A nanobody at the helices and loop of a MarR regulator

A glutamate juts from one helix of our target, a MarR family transcriptional regulator from Desulfuromonadia, and meets an arginine of the starting nanobody. All structures and binding outcomes here come from computation, not measurement.

The target: MREKEQIPEVIDNFRRMFQAVGMLARAIEKETELTGPQLWAVKLLAQGAPMRVSELARQMYLKPATVVGIVDRLEMKELVTRRRSSKDRRAVDLELTALGKDLAGRSPEVAQVMLVEGLAALSDEEFRAAAEGLRQVVRILGADKIVPQPLHR

The starting nanobody: QVQLVESGGGSVQAGGSLRLSCAASGTTFLIQSMGWFRQAPGKEREGVAALKTFGGKTYYADSVKGRFTVSLDNAKNTVYLQMNSLKPEDTALYYCAAGLGRNLRYLMSGRANYWGQGTQVTVSA

Modelled complex:
């Protein structure tokens, strides 16, 4: 067993993680009037548009039907448009509007994006340590069978 | 709910050095980028240097590259601008800025979420 005083610190760091996700979600809503998933879709489109709904759904780890609802809301807010593909007229490409691009650039960061960028910036040793630690916690909680969903508010 | 307070400005002879500090308070964990701007009399405010609060990425304007260094002390929630080899052209009011996003080019275009009051730097010939 590692030193016993280290367990409380580990537990506190879990508390910080959950609190930070909640605080970020509130900041997103306050600054943008979007939910976390809605803002995440905008930021993904800023990087990868034009994009099909199916590809956006794949990147968000959500079913296409769920993402259609997100896109509908974003289109109502004039942040996203649907356009027929010039190469395949049965296909619909998603694009950001000028308003959507501006929002993507000035909005608070989505927690999942922060984690992806932060993990990518770690050394190989730091990454392996973080990945192994998280894997063990998932096992301790019996959570390895949970189908993961995007981080929400 | 973030406040930024600059310090460290002053007068110095050309060739000298100064270190600016910007202490952040409030809900600082939300800050994903920080940077420094400057405004000389009669000129537009321009981005000088910036960094992401995690991951070590930095930006520098061409006019200061190699002379200025931006750094962050996370424990103190303080960003620094080390200014070396100062020139009279560096004379300006220097502002600290903070962004909620991680796009440094967007921050440096002047679209920061929070601004400090500024600290004066004067470089005499």
């Amino acid at each position: 067993m590692r030193e016993k005083e280290q367990i409380p610190e580990v537990i506190d760091n879990f508390r910080r993680m959950f609190q930070a996700v909640g605080m970020l979600a509130r900041a997103i809503e306050k600054e943008t009037e979007l939910t976390g998933p809605q803002l995440w879709a905008v930021k993904l489109l800023a990087q990868g548009a034009p994009m099909r709904v199916s590809e956006l759904a794949r990147q968000m780890y959500l079913k296409p039907a769920t993402v259609v609802g997100i896109v509908d809301r974003l289109e109502m807010k004039e942040l996203v448009t649907r356009r027929r593909s010039s190469k395949d007229r049965r296909a619909v490409d998603l694009e950001l509007t000028a308003l959507g691009k501006d929002l993507a650039g000035r909005s608070p960061e989505v927690a999942q994006v922060m984690l992806v960028e932060g993990l990518a910036a770690l050394s190989d040793e730091e990454f392996r340590a973080a990945a192994e630690g998280l894997r063990q916690v998932v096992r301790i909680l019996g959570a390895d069978k949970i189908v993961p969903q995007p981080l929400h508010r | 709910q973030v406040q930024l307070v600059e310090s460290g400005g002053g007068s110095v002879q050309a060739g000298g050095s100064l270190r600016l500090s910007c202490a952040a308070s409030g809900t600082t964990f939300l800050i994903q980028s920080m940077g420094w701007f400057r405004q000389a009399p009669g000129k537009e405010r321009e981005g000088v240097a910036a960094l992401k609060t995690f991951g070590g990425k930095t930006y520098y304007a061409d006019s200061v590259k190699g002379r200025f260094t931006v750094s962050l002390d996370n424990a103190k929630n303080t960003v620094y601008l080390q200014m070396n080899s100062l020139k009279p052209e560096d004379t300006a009011l220097y502002y600290c800025a903070a962004g909620l996003g991680r796009n440094l080019r967007y921050l440096m275009s002047g679209r920061a979420n929070y601004w400090g009051q500024g600290t004066q730097v004067t470089v005499s010939a």

Numbering runs sequentially along each chain, without an antibody scheme. That glutamate is the target's Glu117, and mutations always refer to the binder.

Problem: Is p.Arg102Ser predicted to be enhancing, neutral or detrimental for affinity?

Solution: Strongly enhancing. This CDR3 arginine bridges to the target's Glu117 and lies against Glu109, while serine only grazes Ser107 and Glu109. The nanobody shifts: its Gln32 leaves Met114 for Pro108 and a hydrogen bond to the Glu109 backbone, and its Phe54 trades Gly118 for Glu109. The shorter side chain may permit a better fit. This becomes the working design.

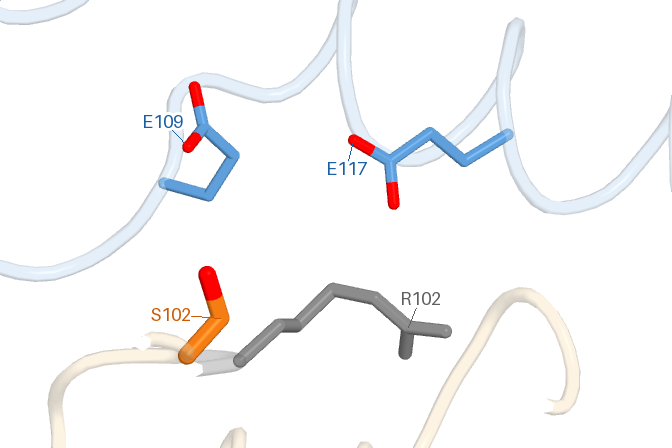
p.Arg102Ser beside target Glu109 and Glu117, with the old side chain gray, the new one orange and target residues blue. The close-ups each come from a single predicted structure, whose polar contacts are dashed; only those that persist from model to model count as bonds in the text.

Problem: Is p.Leu30Met a predicted gain or loss for binding?

Solution: Seemingly a wash. Both hydrophobic side chains rest on the target's Leu24 and Ala27 from CDR1, so the working design keeps leucine.

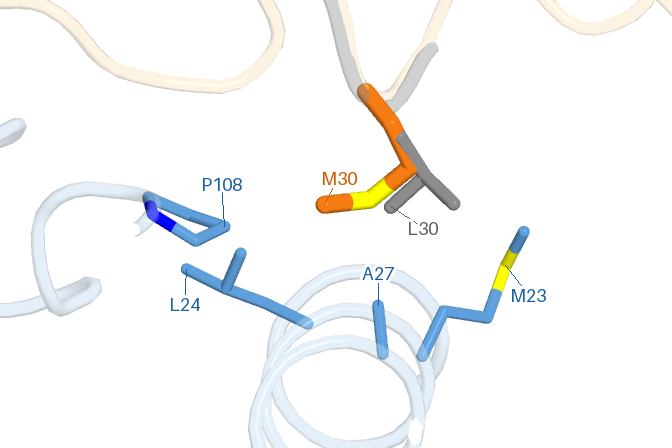
p.Leu30Met with target Met23, Leu24, Ala27 and Pro108.

Problem: Would p.Phe29Ser/p.Leu100Ile/p.Ser102Asp hurt modelled binding?

Solution: No, likely no real effect. In CDR1, serine gives up phenylalanine's packing on the target's Ala20 and Met23. In CDR3, Ile100 keeps the contact with Glu31 and adds Pro108, while Asp102 pairs with Lys43 but sits near the like charges of Glu109 and Glu117. Gains and losses may cancel, and none of the three is kept.

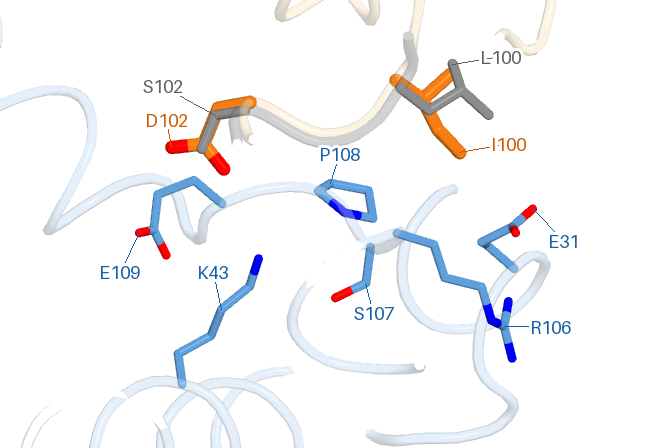
p.Leu100Ile/p.Ser102Asp with target Glu31, Lys43 and Arg106 through Glu109.

Problem: Is p.Gly55Tyr expected to favour binding?

Solution: No, it is unfavourable. This CDR2 glycine skims the target's Glu117, Gly118 and Ala121. Tyrosine packs and hydrogen bonds with Glu117, but the binder's Leu30 loses Leu24 and its Phe54 loses Glu117. The ring may crowd the site, and glycine stays.

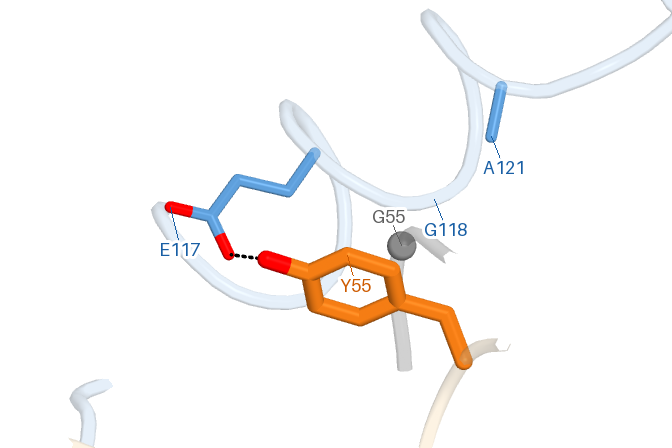
p.Gly55Tyr with target Glu117, Gly118 and Ala121.

Problem: How would you classify the predicted effect of p.Lys52Tyr/p.Gly101Asp/p.Tyr106Phe?

Solution: Strongly detrimental. In CDR2, Tyr52 swaps a salt bridge with the target's Glu117 for packing there and a hydrogen bond to the Gly118 backbone. In CDR3, Asp101 pairs with Lys43 but approaches acidic Glu109, and Phe106 loses the hydrogen bond to Asp102 and the contact with Arg106. The pose moves, breaking the binder's Gln32 bond to Glu109. Blame cannot be divided, and the set is dropped.

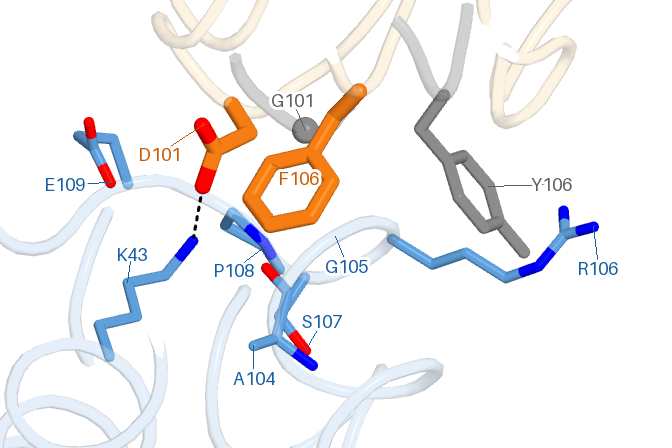
p.Gly101Asp/p.Tyr106Phe with target Lys43 and Ala104 through Glu109.

Problem: Does p.Phe54Ile/p.Gly56Asp/p.Gly101Glu compute as a gain or a loss?

Solution: Seemingly a large loss. The candidate has no reliable pose, so its contacts cannot be read. It removes the CDR2 ring lying on the target's Glu109, Met114 and Glu117, and replaces glycines near Ala121 and Pro108 with acids. Extra negative charge may suit this glutamate-bearing surface poorly. The working design stands.

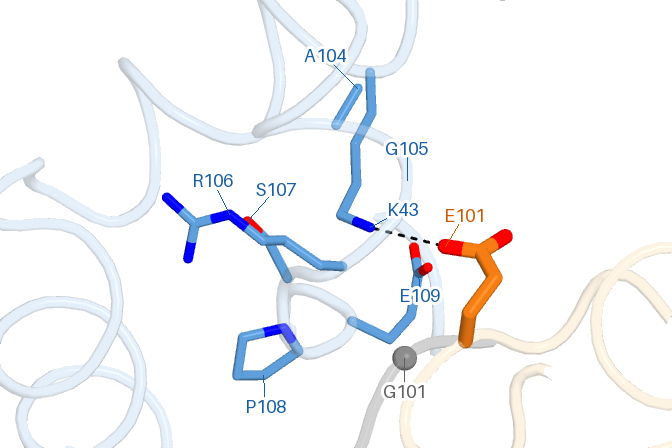
p.Gly101Glu with target Lys43 and Ala104 through Glu109.

Problem: Would p.Gly55Ser hurt how the nanobody is predicted to stick?

Solution: No, it should help. Where glycine only brushes the target, serine settles against Glu117, apparently adding contact without tyrosine's bulk. It joins the working design.

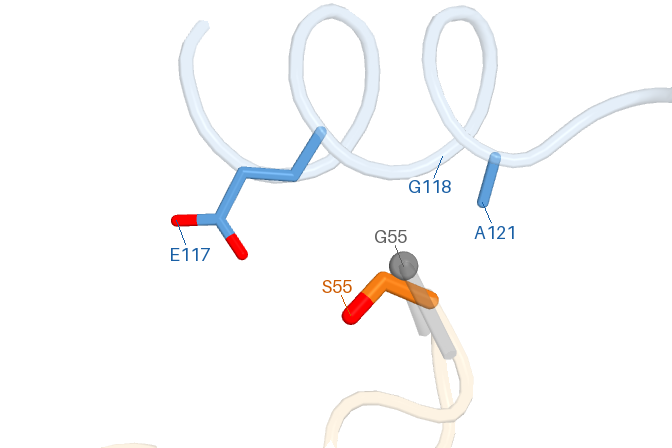
p.Gly55Ser with target Glu117, Gly118 and Ala121.

Problem: Is p.Gly101Leu a favourable change in the model?

Solution: Neither favourable nor harmful. Glycine hovers by the target's Arg106, Ser107 and Pro108, and leucine packs on Arg106. The binder's Arg111 also comes close to that arginine, and repulsion may offset the new contact. Glycine stays.

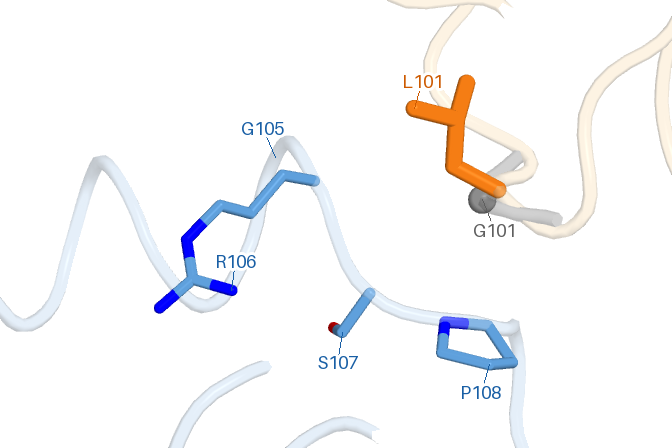
p.Gly101Leu with target Gly105 through Pro108.

Problem: Is the computed effect of p.Phe54Tyr enhancing, neutral or detrimental?

Solution: Neutral. Either ring covers the target's Glu109, Met114 and Glu117, and the added hydroxyl shows no new bond. The working design is unchanged.

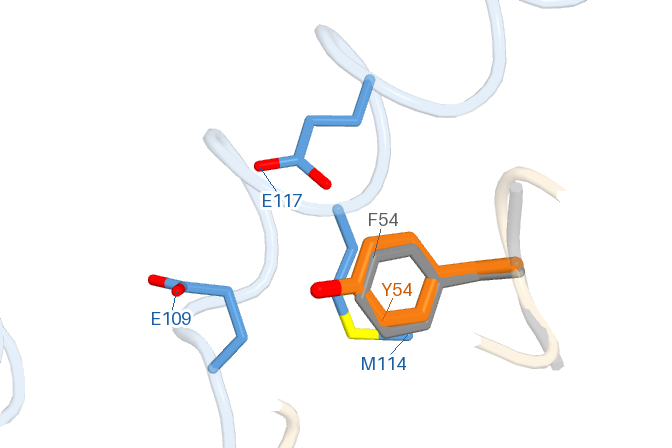
p.Phe54Tyr with target Glu109, Met114 and Glu117.

Problem: Should we expect a gain or a loss from p.Gly101Asn?

Solution: Seemingly neither. Unlike glycine, asparagine lies against the target's Arg106 and hydrogen bonds to its backbone, but the binder's Leu100 lets go of Glu31. This looks like an even trade, and it is not adopted.

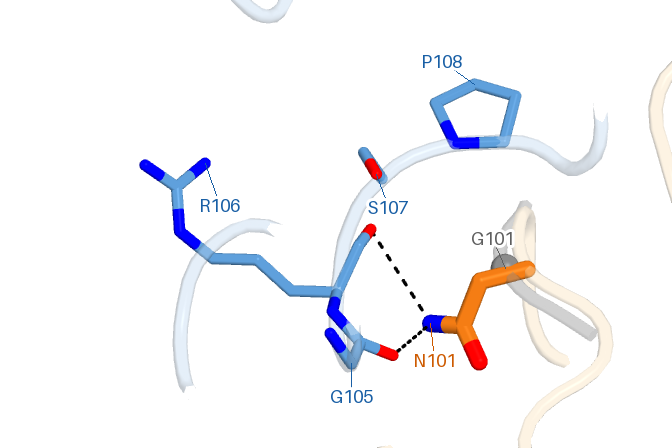
p.Gly101Asn with target Gly105 through Pro108.

Problem: With Ser55 in place, would p.Leu30Met hurt predicted binding?

Solution: No, likely no real effect. Methionine keeps the target's Leu24 and Ala27 and also reaches Pro108. The binder's Phe29 gains Leu24 while its Leu100 loses Glu31. Leucine stays, though either side chain seems to suit this patch.

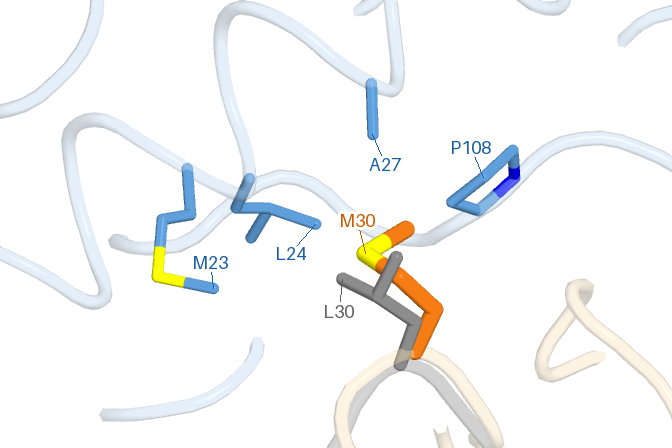
p.Leu30Met with target Met23, Leu24, Ala27 and Pro108.

Problem: Is p.Tyr106Gly predicted to be favourable?

Solution: No, unfavourable. The CDR3 ring rests on the target's Gly105, whereas glycine makes no lasting contact. The binder's Asn103 also loses Gly105 and its Leu100 loses Glu31, suggesting that the ring steadies the loop. Tyrosine is retained.

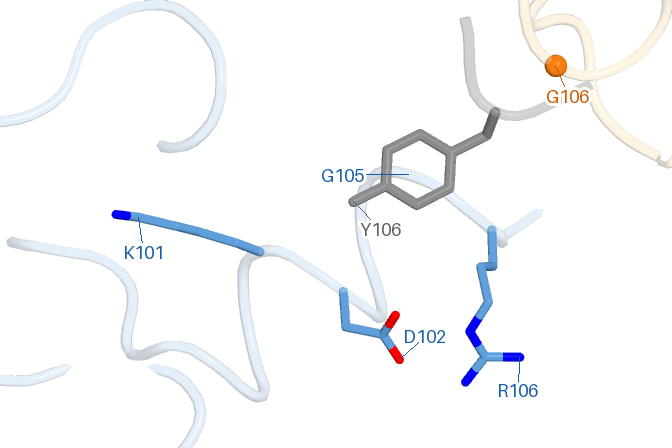
p.Tyr106Gly with target Lys101, Asp102, Gly105 and Arg106.

Problem: Where does p.Leu30Ile/p.Gln32Trp/p.Lys52His fall for modelled affinity: enhancing, neutral or detrimental?

Solution: Strongly detrimental, and no dependable pose emerges. The mutations alter the packing on the target's Leu24 and Ala27, replace the amide bonded to the Glu109 backbone with a bulky ring, and remove the lysine paired with Glu117. Any of these could matter, and all are discarded.

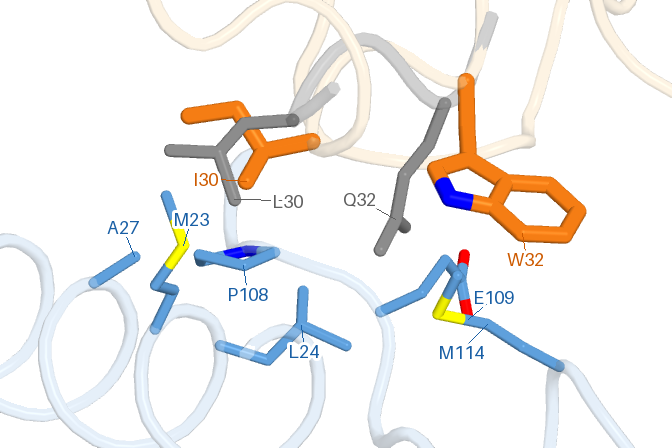
p.Leu30Ile/p.Gln32Trp with target Met23, Leu24, Ala27, Pro108, Glu109 and Met114.

Problem: Is p.Ser55Gln a gain or a loss, by prediction?

Solution: Seemingly a large loss. Glutamine keeps serine's packing on the target's Glu117 and even adds a hydrogen bond, so the contacts do not explain the drop. Together with the tyrosine result, it suggests that this position prefers a small side chain. Serine stays.

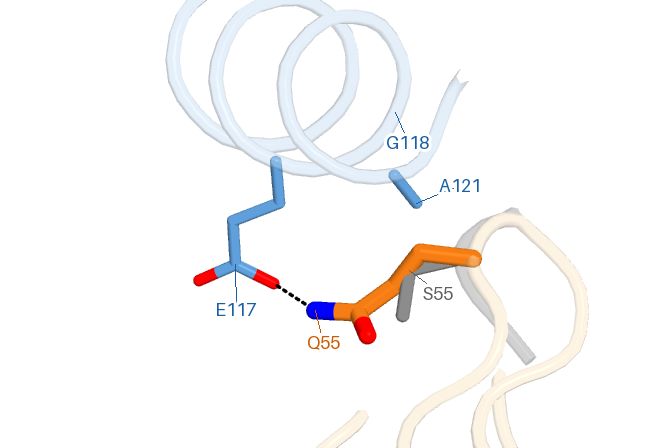
p.Ser55Gln with target Glu117, Gly118 and Ala121.

Problem: Would p.Phe54Tyr/p.Leu100Thr/p.Gly101Leu be expected to hurt binding?

Solution: No, it should help. Tyr54 keeps the ring's contacts with the target's Glu109, Met114 and Glu117, and Leu101 packs on Arg106. Thr100 only skirts Glu31, which leucine leaned on. The mutations at 54 and 101 are each neutral alone, but threonine is never tested alone, so the gain may come from it or from the combination. All three are carried forward.

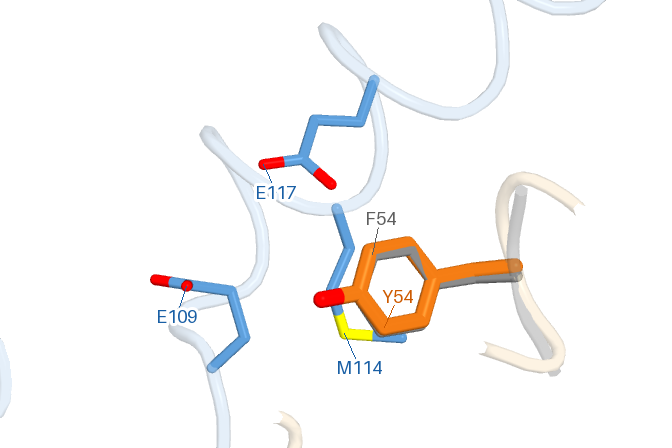
p.Phe54Tyr with target Glu109, Met114 and Glu117.

The best design overall is p.Phe54Tyr/p.Gly55Ser/p.Leu100Thr/p.Gly101Leu/p.Arg102Ser, with a confidently modelled interface and far better predicted binding than the start.

Its sequence: QVQLVESGGGSVQAGGSLRLSCAASGTTFLIQSMGWFRQAPGKEREGVAALKTYSGKTYYADSVKGRFTVSLDNAKNTVYLQMNSLKPEDTALYYCAAGTLSNLRYLMSGRANYWGQGTQVTVSA

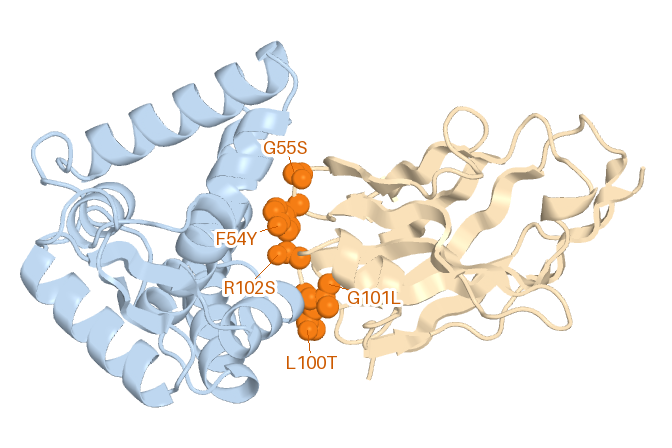
The final complex, with the target pale blue, the binder pale orange and side chains that differ from the start as orange spheres.

So what does this target want? In CDR1, the predictions favour hydrophobic packing from the binder's Phe29 and Leu30 on the target's Ala20, Met23, Leu24 and Ala27, with Gln32 bonded to the Glu109 backbone. In CDR2, they favour Lys52 paired with Glu117, an aromatic ring at 54 across Glu109, Met114 and Glu117, and a small serine at 55. In CDR3, they favour serine at 102, Tyr106 over the target's Gly105, and Thr100 with Leu101 when accompanied by Tyr54, while Arg111 keeps its salt bridge to the target's Asp102.

They argue against arginine at binder position 102, large side chains at 55 and glycine at 106. Acids at 101 and replacements of Gln32, Lys52 or the ring at 54 also deserve caution, though these fare badly only as parts of combined mutations. At this site, an extra salt bridge or hydrogen bond does not by itself mean better predicted binding.